# Antibody recognition of the SNF12 SWIB/MDM2 domain

The target was the SWIB/MDM2 domain of the SWI/SNF complex component SNF12 homolog from Dictyostelium discoideum.

Target sequence: HVPQKYKVLGGLSQLLNIHTDTKPRIILALWHYIKSNTLLDAETKKITCDENLKNIFSLEELQFNQIPQLLREHLSP

Starting Fv, with VH and VL each numbered sequentially: VH: EVQLVQSGAEVKKPGASVKVSCKASGYTFTDYTMHWVRQAPGQGLEWIGGILPIIDLTFYRRKFQGRVTMTADTSTSTVYMELSSLRSEDTAVYYCARDNFYLGGALDYWGQGTLVTVSS VL: DVQVTQSPSSLSASVGDRVTITCRSSQSLQELFGENGLSWYLHKPGKAPQLLIYEASYRASGVPDRFSGSGSGTDFTLTISSLQPEDFATYYCQQADWLTLTFGQGTKVEIK

Backbone model:
Amino acid sequence: HVPQKYKVLGGLSQLLNIHTDTKPRIILALWHYIKSNTLLDAETKKITCDENLKNIFSLEELQFNQIPQLLREHLSP
Amino acid sequence: EVQLVQSGAEVKKPGASVKVSCKASGYTFTDYTMHWVRQAPGQGLEWIGGILPIIDLTFYRRKFQGRVTMTADTSTSTVYMELSSLRSEDTAVYYCARDNFYLGGALDYWGQGTLVTVSS
Amino acid sequence: DVQVTQSPSSLSASVGDRVTITCRSSQSLQELFGENGLSWYLHKPGKAPQLLIYEASYRASGVPDRFSGSGSGTDFTLTISSLQPEDFATYYCQQADWLTLTFGQGTKVEIK
């Protein structure tokens, strides 16, 4: 079984430096970005978007449970 | 050769706390969520919660919120689960298990289990 | 909250029988583009659970061909095509919903 690959769309592709990859690797790259830029408040579980994430997702902050839908809008099979 | 090795059996009195460890090897520890699942005698498997070490994020089943704390030590590749205010119904075998997002959230490797017995 | 219900709760069968276990989720939890986060496990007393099927239909490494999974949406099935003595165990389905997991209540398979 070969895992499904997705094309990463728009600014998210540039931000993560990924053109095409599996969903778990794309998500992991996003986690690394969030960690490296200290965007997550572990107590509130809110992600405060930096300018790059604001430009990509058009949100000031993200709830952790919004990420699946946001990725759906920025990935293509 | 992914391995998850848990700490030994515990006997506790009601009202006490227990802390179970799960040492991981054979993979990049921070890249995978670790879950805890228990089975009380005569019962099915019950998910307790998990921890994603890369962003230090914990998430717990509502039933356990306020009584469970999970932590990760990346220097030793070890996850800990602490359950407080123990009751006799917390008697169970506790398992750590690795969430493999590449397999749609399946738990592909499991620890050997840790029996926690709560009795007066 | 996702609820997952297995049927039957237990069954008895003979070696060589075809066994079917069903799993129903209270919500259709299709991932991006229709993937299914439904897994099946085998659990024997005194041992850790063993992954059998992932993403509804794919066998995990080392799992014999007699185990197969099917289904989508809310209805899923585990089939054992020819039951063997070592298949005496309790079987669980498990739904993944982003970061949270829900197990079915289990199906005990007893060999006559």

All structures and binding effects were computed rather than measured, and may be mistaken.

## 1. VH D31T+I54V

VH D31T+I54V likely gave a poorer binder than the starting design, which remained the reference. VH Thr31 met target Leu28 as the aspartate had. In CDR-H2, VH Val54 retained target His32 and a backbone hydrogen bond to Lys35, but lost Trp31. Reduced hydrophobic contact was a plausible cost, although neither mutation was isolated.

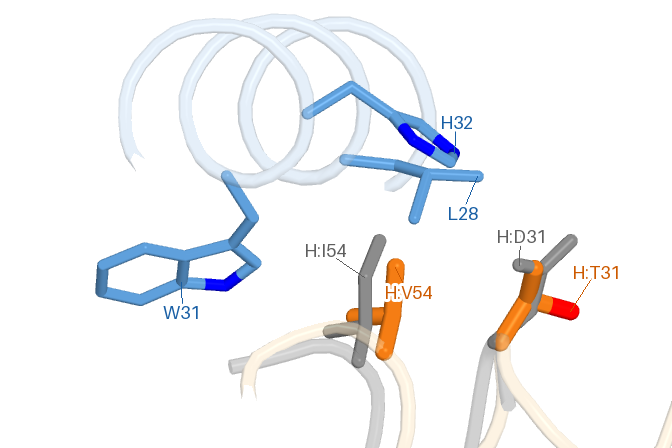
VH D31T+I54V beside target Leu28, Trp31 and His32, with old side chains gray, new ones orange and target residues blue. Only one of the repeated predictions is pictured each time, with dashes for its possible hydrogen bonds; the text follows the consensus of the predictions, so the two can differ.

## 2. VH I55F + VL E31W+Y58H

Predicted binding by the VH I55F + VL E31W+Y58H variant resembled that of the reference. VH Phe55 added target Ile34 and Lys35 to the isoleucine's contacts with Trp31, Leu40 and Phe64. However, VL Trp31 forfeited a salt bridge to target Lys23, and VL His58 only grazed target His1. Gains and losses may have cancelled, and the variant was set aside.

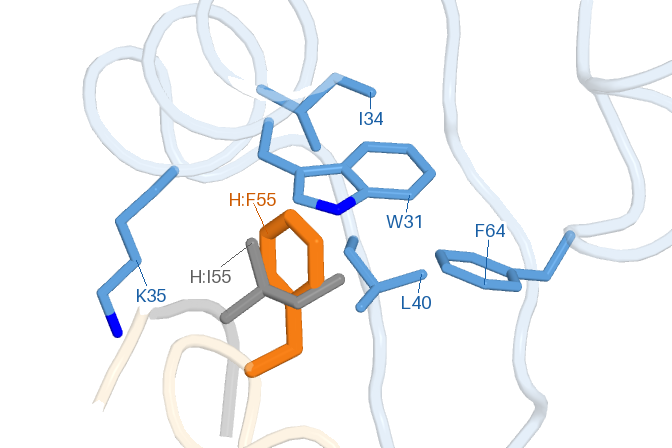
VH I55F among target Trp31, Ile34, Lys35, Leu40 and Phe64.

## 3. VH Y102D

With VH Y102D installed, the binder was predicted to be equivalent, and the reference stood. The CDR-H3 tyrosine had rested against target Pro24 and Arg25, whereas aspartate formed a salt bridge with Arg25. Charge pairing apparently compensated for the missing ring.

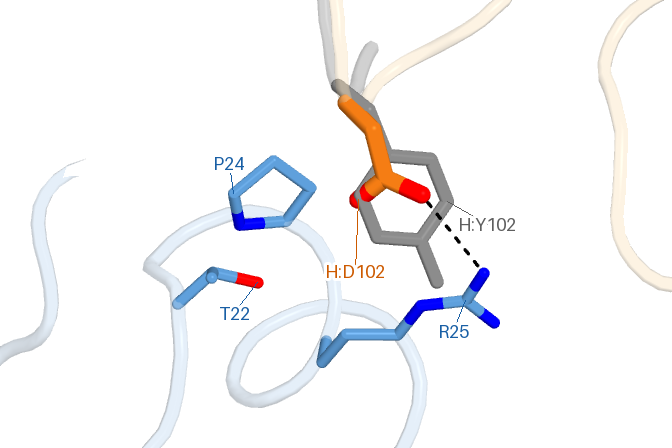
VH Y102D near target Thr22, Pro24 and Arg25.

## 4. VH I54D + VL E35W

On this prediction, VH I54D + VL E35W made binding far weaker, and the pair was rejected. VH Ile54 had lain against target Trp31 and His32, while VL Glu35 had hydrogen-bonded to target Tyr6. The variant could not be placed reliably, so charge at a hydrophobic contact and bulk at a polar one remained only possible causes.

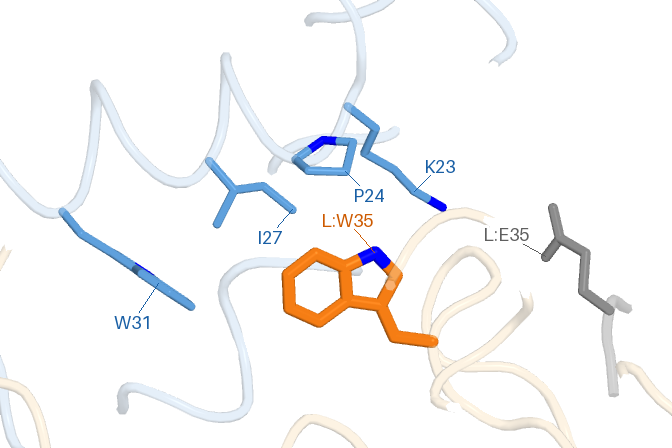
VL E35W near target Lys23, Pro24, Ile27 and Trp31, with the old binder overlaid on the new pose.

## 5. VL E35D

In the modelled complex, the VL E35D variant bound as favorably as the reference and was not retained. The shorter CDR-L1 acid exchanged a hydrogen bond to target Tyr6 for a salt bridge to Lys23, apparently an even trade.

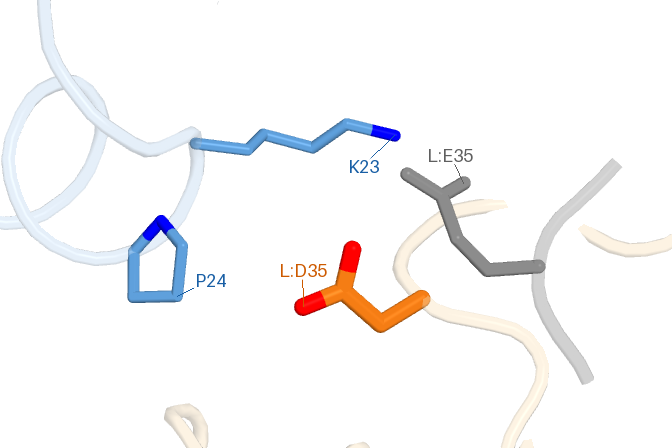
VL E35D near target Lys23 and Pro24, with the old binder overlaid on the new pose.

## 6. VH D31F+I54L + VL W98V

VH D31F+I54L + VL W98V likely made a far looser binder, which was discarded. In CDR-L3, VL Trp98 had contacted target Ile27, Trp31, Phe64, Ile67 and Pro68 and hydrogen-bonded to the Phe64 backbone. Valine presumably could not span this patch, but no dependable structure emerged, and the VH mutations may have contributed.

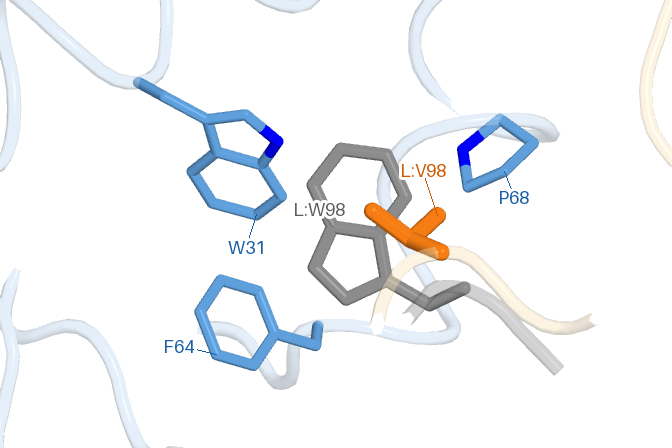
VL W98V near target Trp31, Phe64 and Pro68, with the old binder overlaid on the new pose.

## 7. VH F101Y

VH F101Y likely left the binder on par with the reference, which was kept. Either ring at this CDR-H3 position lay against target Pro24, and the added hydroxyl found no evident partner.

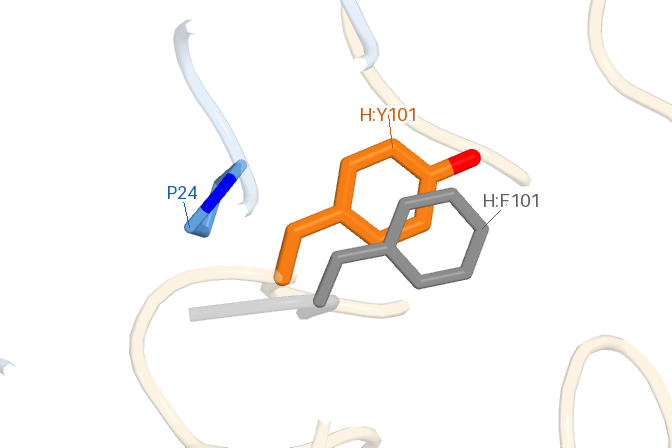
VH F101Y beside target Pro24.

## 8. VL E55L+Y58L+W98M

Predicted binding by the VL E55L+Y58L+W98M variant trailed far behind the reference, and it was dropped. The two CDR-L2 residues had met only target His1, VL Glu55 marginally. Losing the broad VL Trp98 ring was therefore a reasonable suspect, although the combined mutations and an uncertain binding geometry prevented attribution.

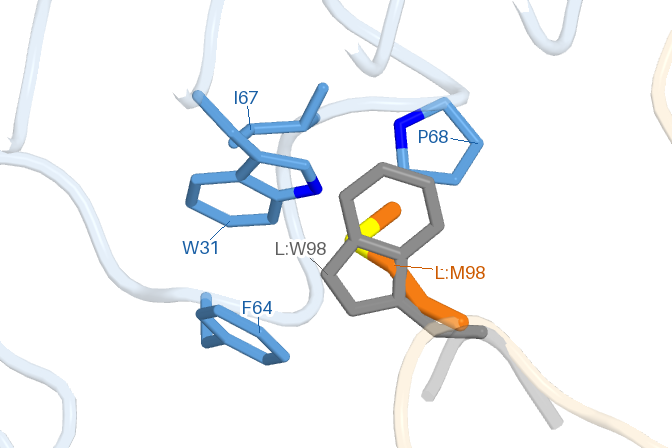
VL W98M near target Trp31, Phe64, Ile67 and Pro68, with the old binder overlaid on the new pose.

## 9. VL W98F

With VL W98F installed, the binder was predicted to be inferior, so tryptophan stayed. Phenylalanine preserved contact with target Trp31, Phe64 and Pro68, but lost Ile27, Ile67 and the hydrogen bond to the Phe64 backbone. This single mutation suggested that aromatic character was insufficient without the indole's greater reach or its NH donor.

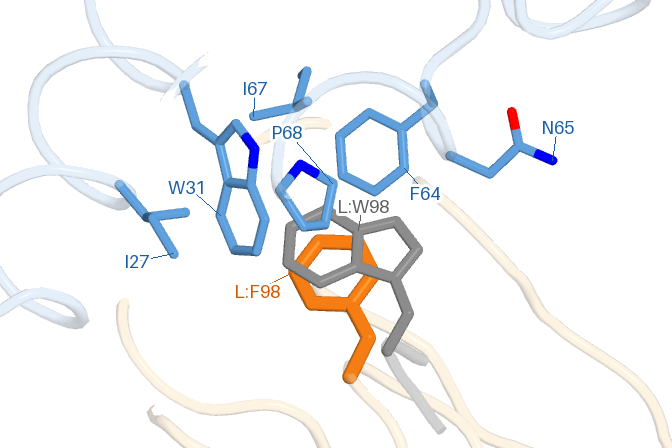
VL W98F among target Ile27, Trp31, Phe64, Ile67 and Pro68.

## 10. VL L32F+E35D

On this prediction, VL L32F+E35D made binding slightly stronger, and the variant became the reference. Like leucine, VL Phe32 touched target Lys23, Pro68 and Leu71, but it exchanged Arg72 for Ile27 and added a backbone hydrogen bond to Lys23. VL Asp35 had no persistent partner. Fuller hydrophobic packing may have helped, although the phenylalanine was not tested alone.

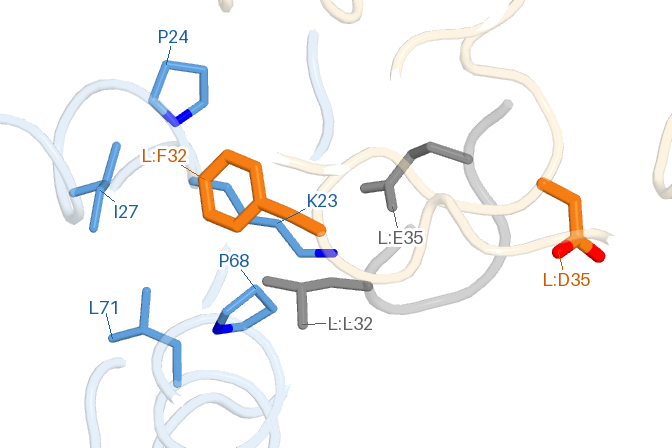
VL L32F+E35D near target Lys23, Ile27, Pro68 and Leu71, with the old binder overlaid on the new pose.

## 11. VH I55V

In the modelled complex, the VH I55V variant bound as favorably as the reference and was not adopted. Valine kept target Trp31 and Leu40 while trading Phe64 for Lys35, suggesting that this site tolerated a smaller hydrophobic residue.

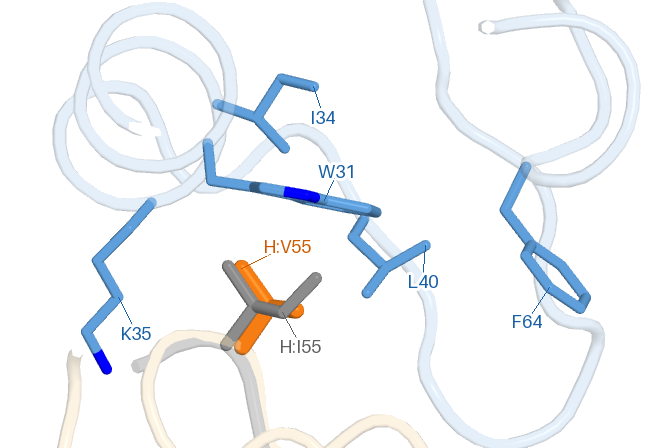
VH I55V among target Trp31, Lys35, Leu40 and Phe64.

## 12. VH Y102D + VL F32L+A56I

VH Y102D + VL F32L+A56I likely made a looser binder, leaving the reference unchanged. VH Asp102 again paired with target Arg25. VL Leu32 lost the phenylalanine's contacts and merely brushed target Arg72, while VL position 56 had no lasting target contact before or after. Poorer CDR-L1 packing was one possible cause, and an indirect effect of VL Ile56 another.

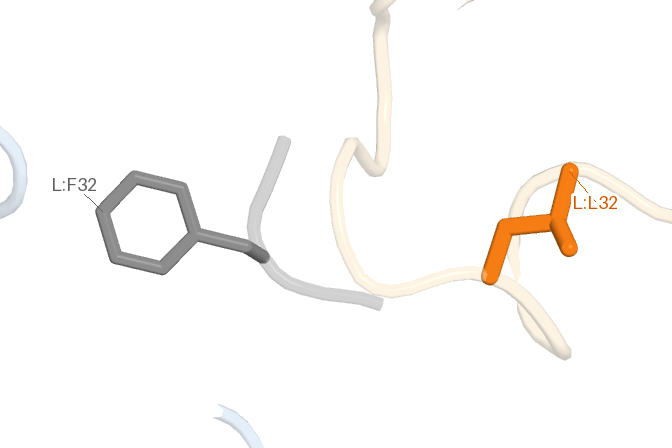
VL F32L with the old binder overlaid on the new pose and no target residue near enough to draw.

## 13. VH D31M

VH D31M likely gave a poorer binder than the reference and was rejected. The CDR-H1 methionine kept target Leu28 and added His32, but VH Ile54 lost target Trp31 and VL Phe32 ceased packing against target Lys23. These losses may have outweighed the local gain, though the contacts offered no firm explanation.

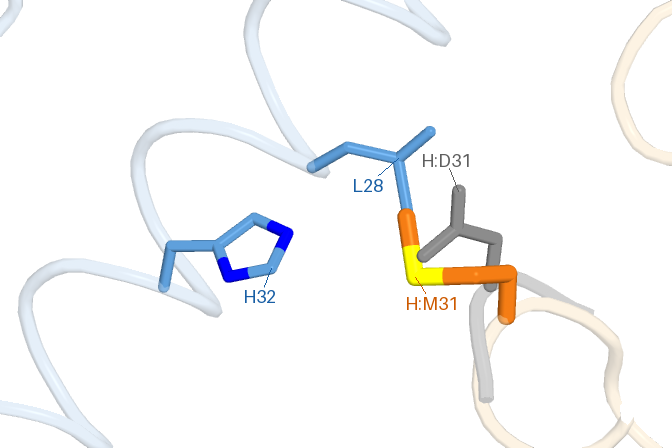
VH D31M beside target Leu28 and His32.

## 14. VH Y102D + VL F32L+T100R

Predicted binding by the VH Y102D + VL F32L+T100R variant fell far short of the reference, which stood. VL Arg100 replaced a noncontacting threonine and brought positive charge near target Lys45. The binder shifted: VH Asp102 met target Pro3 and Pro24 without bridging to Arg25, VL Leu32 disengaged, and VH Ile54 lost target Trp31 and His32. Charge repulsion plausibly contributed, but was not isolated.

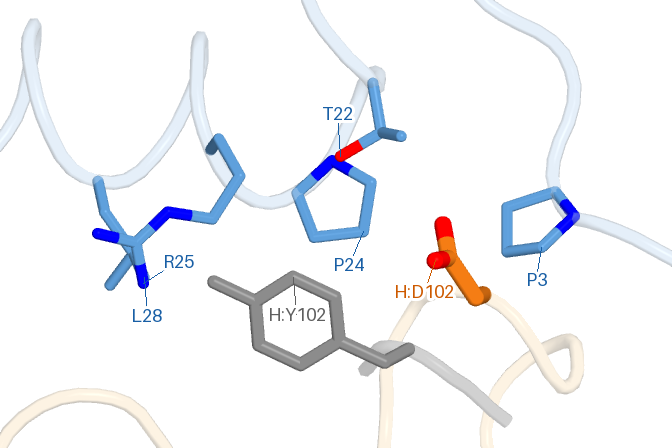
VH Y102D near target Pro3, Pro24 and Arg25.

## 15. VH Y102F + VL F32L

With VH Y102F + VL F32L installed, the binder was predicted to be equivalent and was not carried forward. VH Phe102 preserved packing against target Pro24 and Arg25, suggesting that the hydroxyl was dispensable. VL Leu32 made no stable contact, but neighboring VL Phe33 reached target Lys23 and Ile27, perhaps compensating.

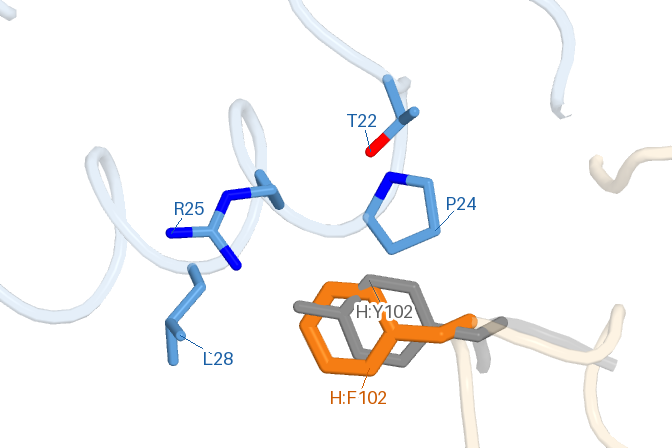
VH Y102F near target Thr22, Pro24, Arg25 and Leu28.

## 16. VH I55L

On this prediction, VH I55L made binding stronger, and the variant became the reference. Leucine retained target Trp31, Leu40 and Phe64 and added Ile34 and Lys35. Because the two residues are isomers, the gain probably reflected shape, with branching farther from the backbone fitting this patch better. Phenylalanine had reached the same residues without net benefit, but alongside other mutations.

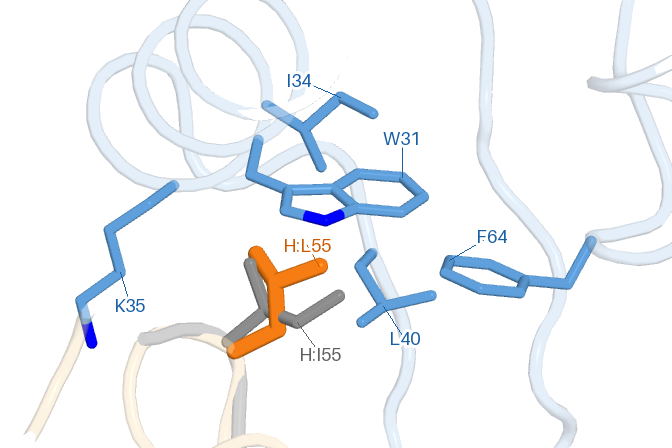
VH I55L among target Trp31, Ile34, Lys35, Leu40 and Phe64.

## 17. VH L52I + VL E31D+F32L

In the modelled complex, the VH L52I + VL E31D+F32L variant bound slightly more favorably and became the reference. VH Ile52 kept target Trp31 and added Phe64. VL Asp31 formed a salt bridge with target Lys23, whereas the reference's glutamate had only skimmed Pro68 and Arg72. VL Leu32 left target Lys23 and Ile27 to lie against Pro68, Gln69 and Arg72. Packing and charge pairing may both have contributed.

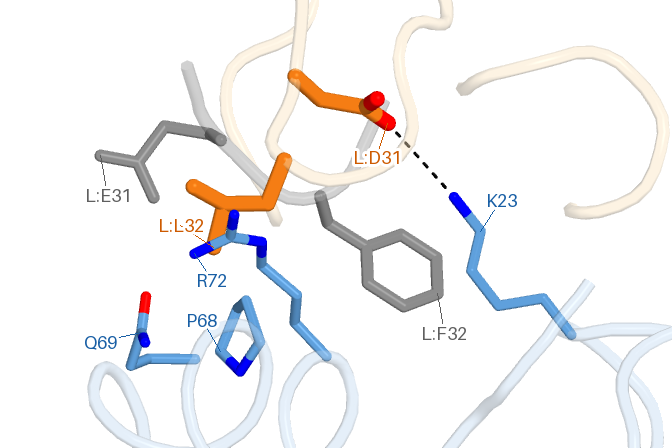
VL E31D+F32L near target Lys23, Pro68, Gln69 and Arg72, with the old binder overlaid on the new pose.

## 18. VH Y102I

VH Y102I likely made the binder neither tighter nor looser, and tyrosine was retained. Isoleucine kept target Pro24 but exchanged Thr22 and Arg25 for Ile27, Leu28 and Trp31. Losses elsewhere, including a salt bridge from VH Asp31 to target Arg25, may have offset the new hydrophobic contacts.

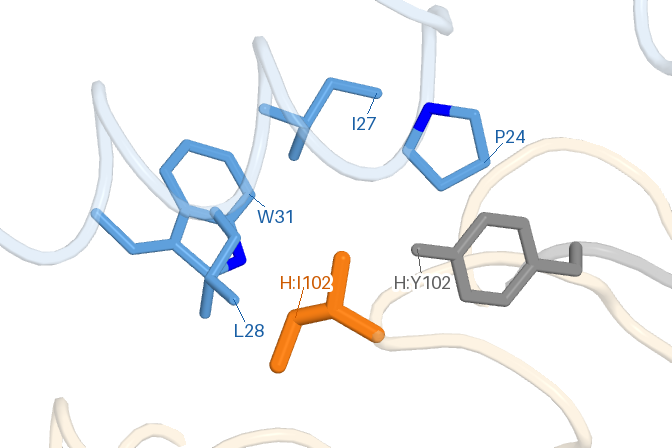
VH Y102I near target Pro24, Ile27, Leu28 and Trp31, with the old binder overlaid on the new pose.

## The final design and the target's preferences

Variant 17 ranked best overall, with predicted binding far better than that of the starting design. Its net mutations were VH L52I+I55L + VL E31D+E35D.

Final sequence: VH: EVQLVQSGAEVKKPGASVKVSCKASGYTFTDYTMHWVRQAPGQGLEWIGGIIPILDLTFYRRKFQGRVTMTADTSTSTVYMELSSLRSEDTAVYYCARDNFYLGGALDYWGQGTLVTVSS VL: DVQVTQSPSSLSASVGDRVTITCRSSQSLQDLFGDNGLSWYLHKPGKAPQLLIYEASYRASGVPDRFSGSGSGTDFTLTISSLQPEDFATYYCQQADWLTLTFGQGTKVEIK

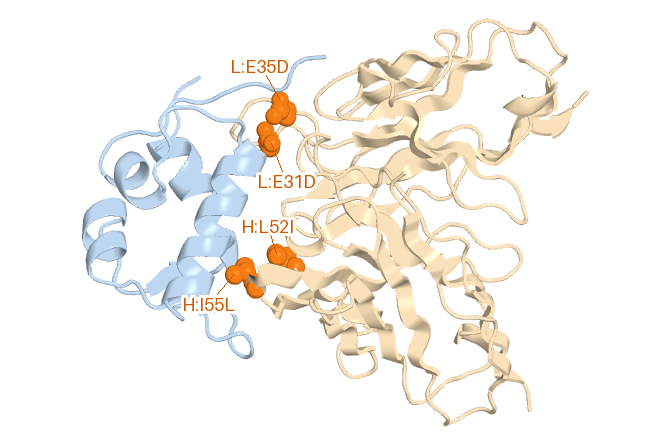
The final complex, with the target pale blue, the binder pale orange and side chains differing from the start as orange spheres.

The predictions favored close hydrophobic coverage of target Trp31 and Phe64 from both chains. Tryptophan was preferred at VL 98, where every variant carrying a smaller residue fared worse. In CDR-H2, leucine at VH 55 gave the clearest individual gain, and it was accompanied by isoleucines at VH 52 and 54, whose separate contributions were untested.

Around this core, the favored design paired acids with basic residues: VL Asp31 and Asp35 with target Lys23, and VH Asp31 with target Arg25. VL 32 accommodated leucine or phenylalanine, VH 101 phenylalanine or tyrosine, and VH 102 aromatic, aliphatic or acidic side chains.

The predictions argued against shrinking VL Trp98 or placing methionine at VH 31. On the weaker evidence of combined mutations, they also disfavored replacing VH Ile54 and bringing positive charge near target Lys45.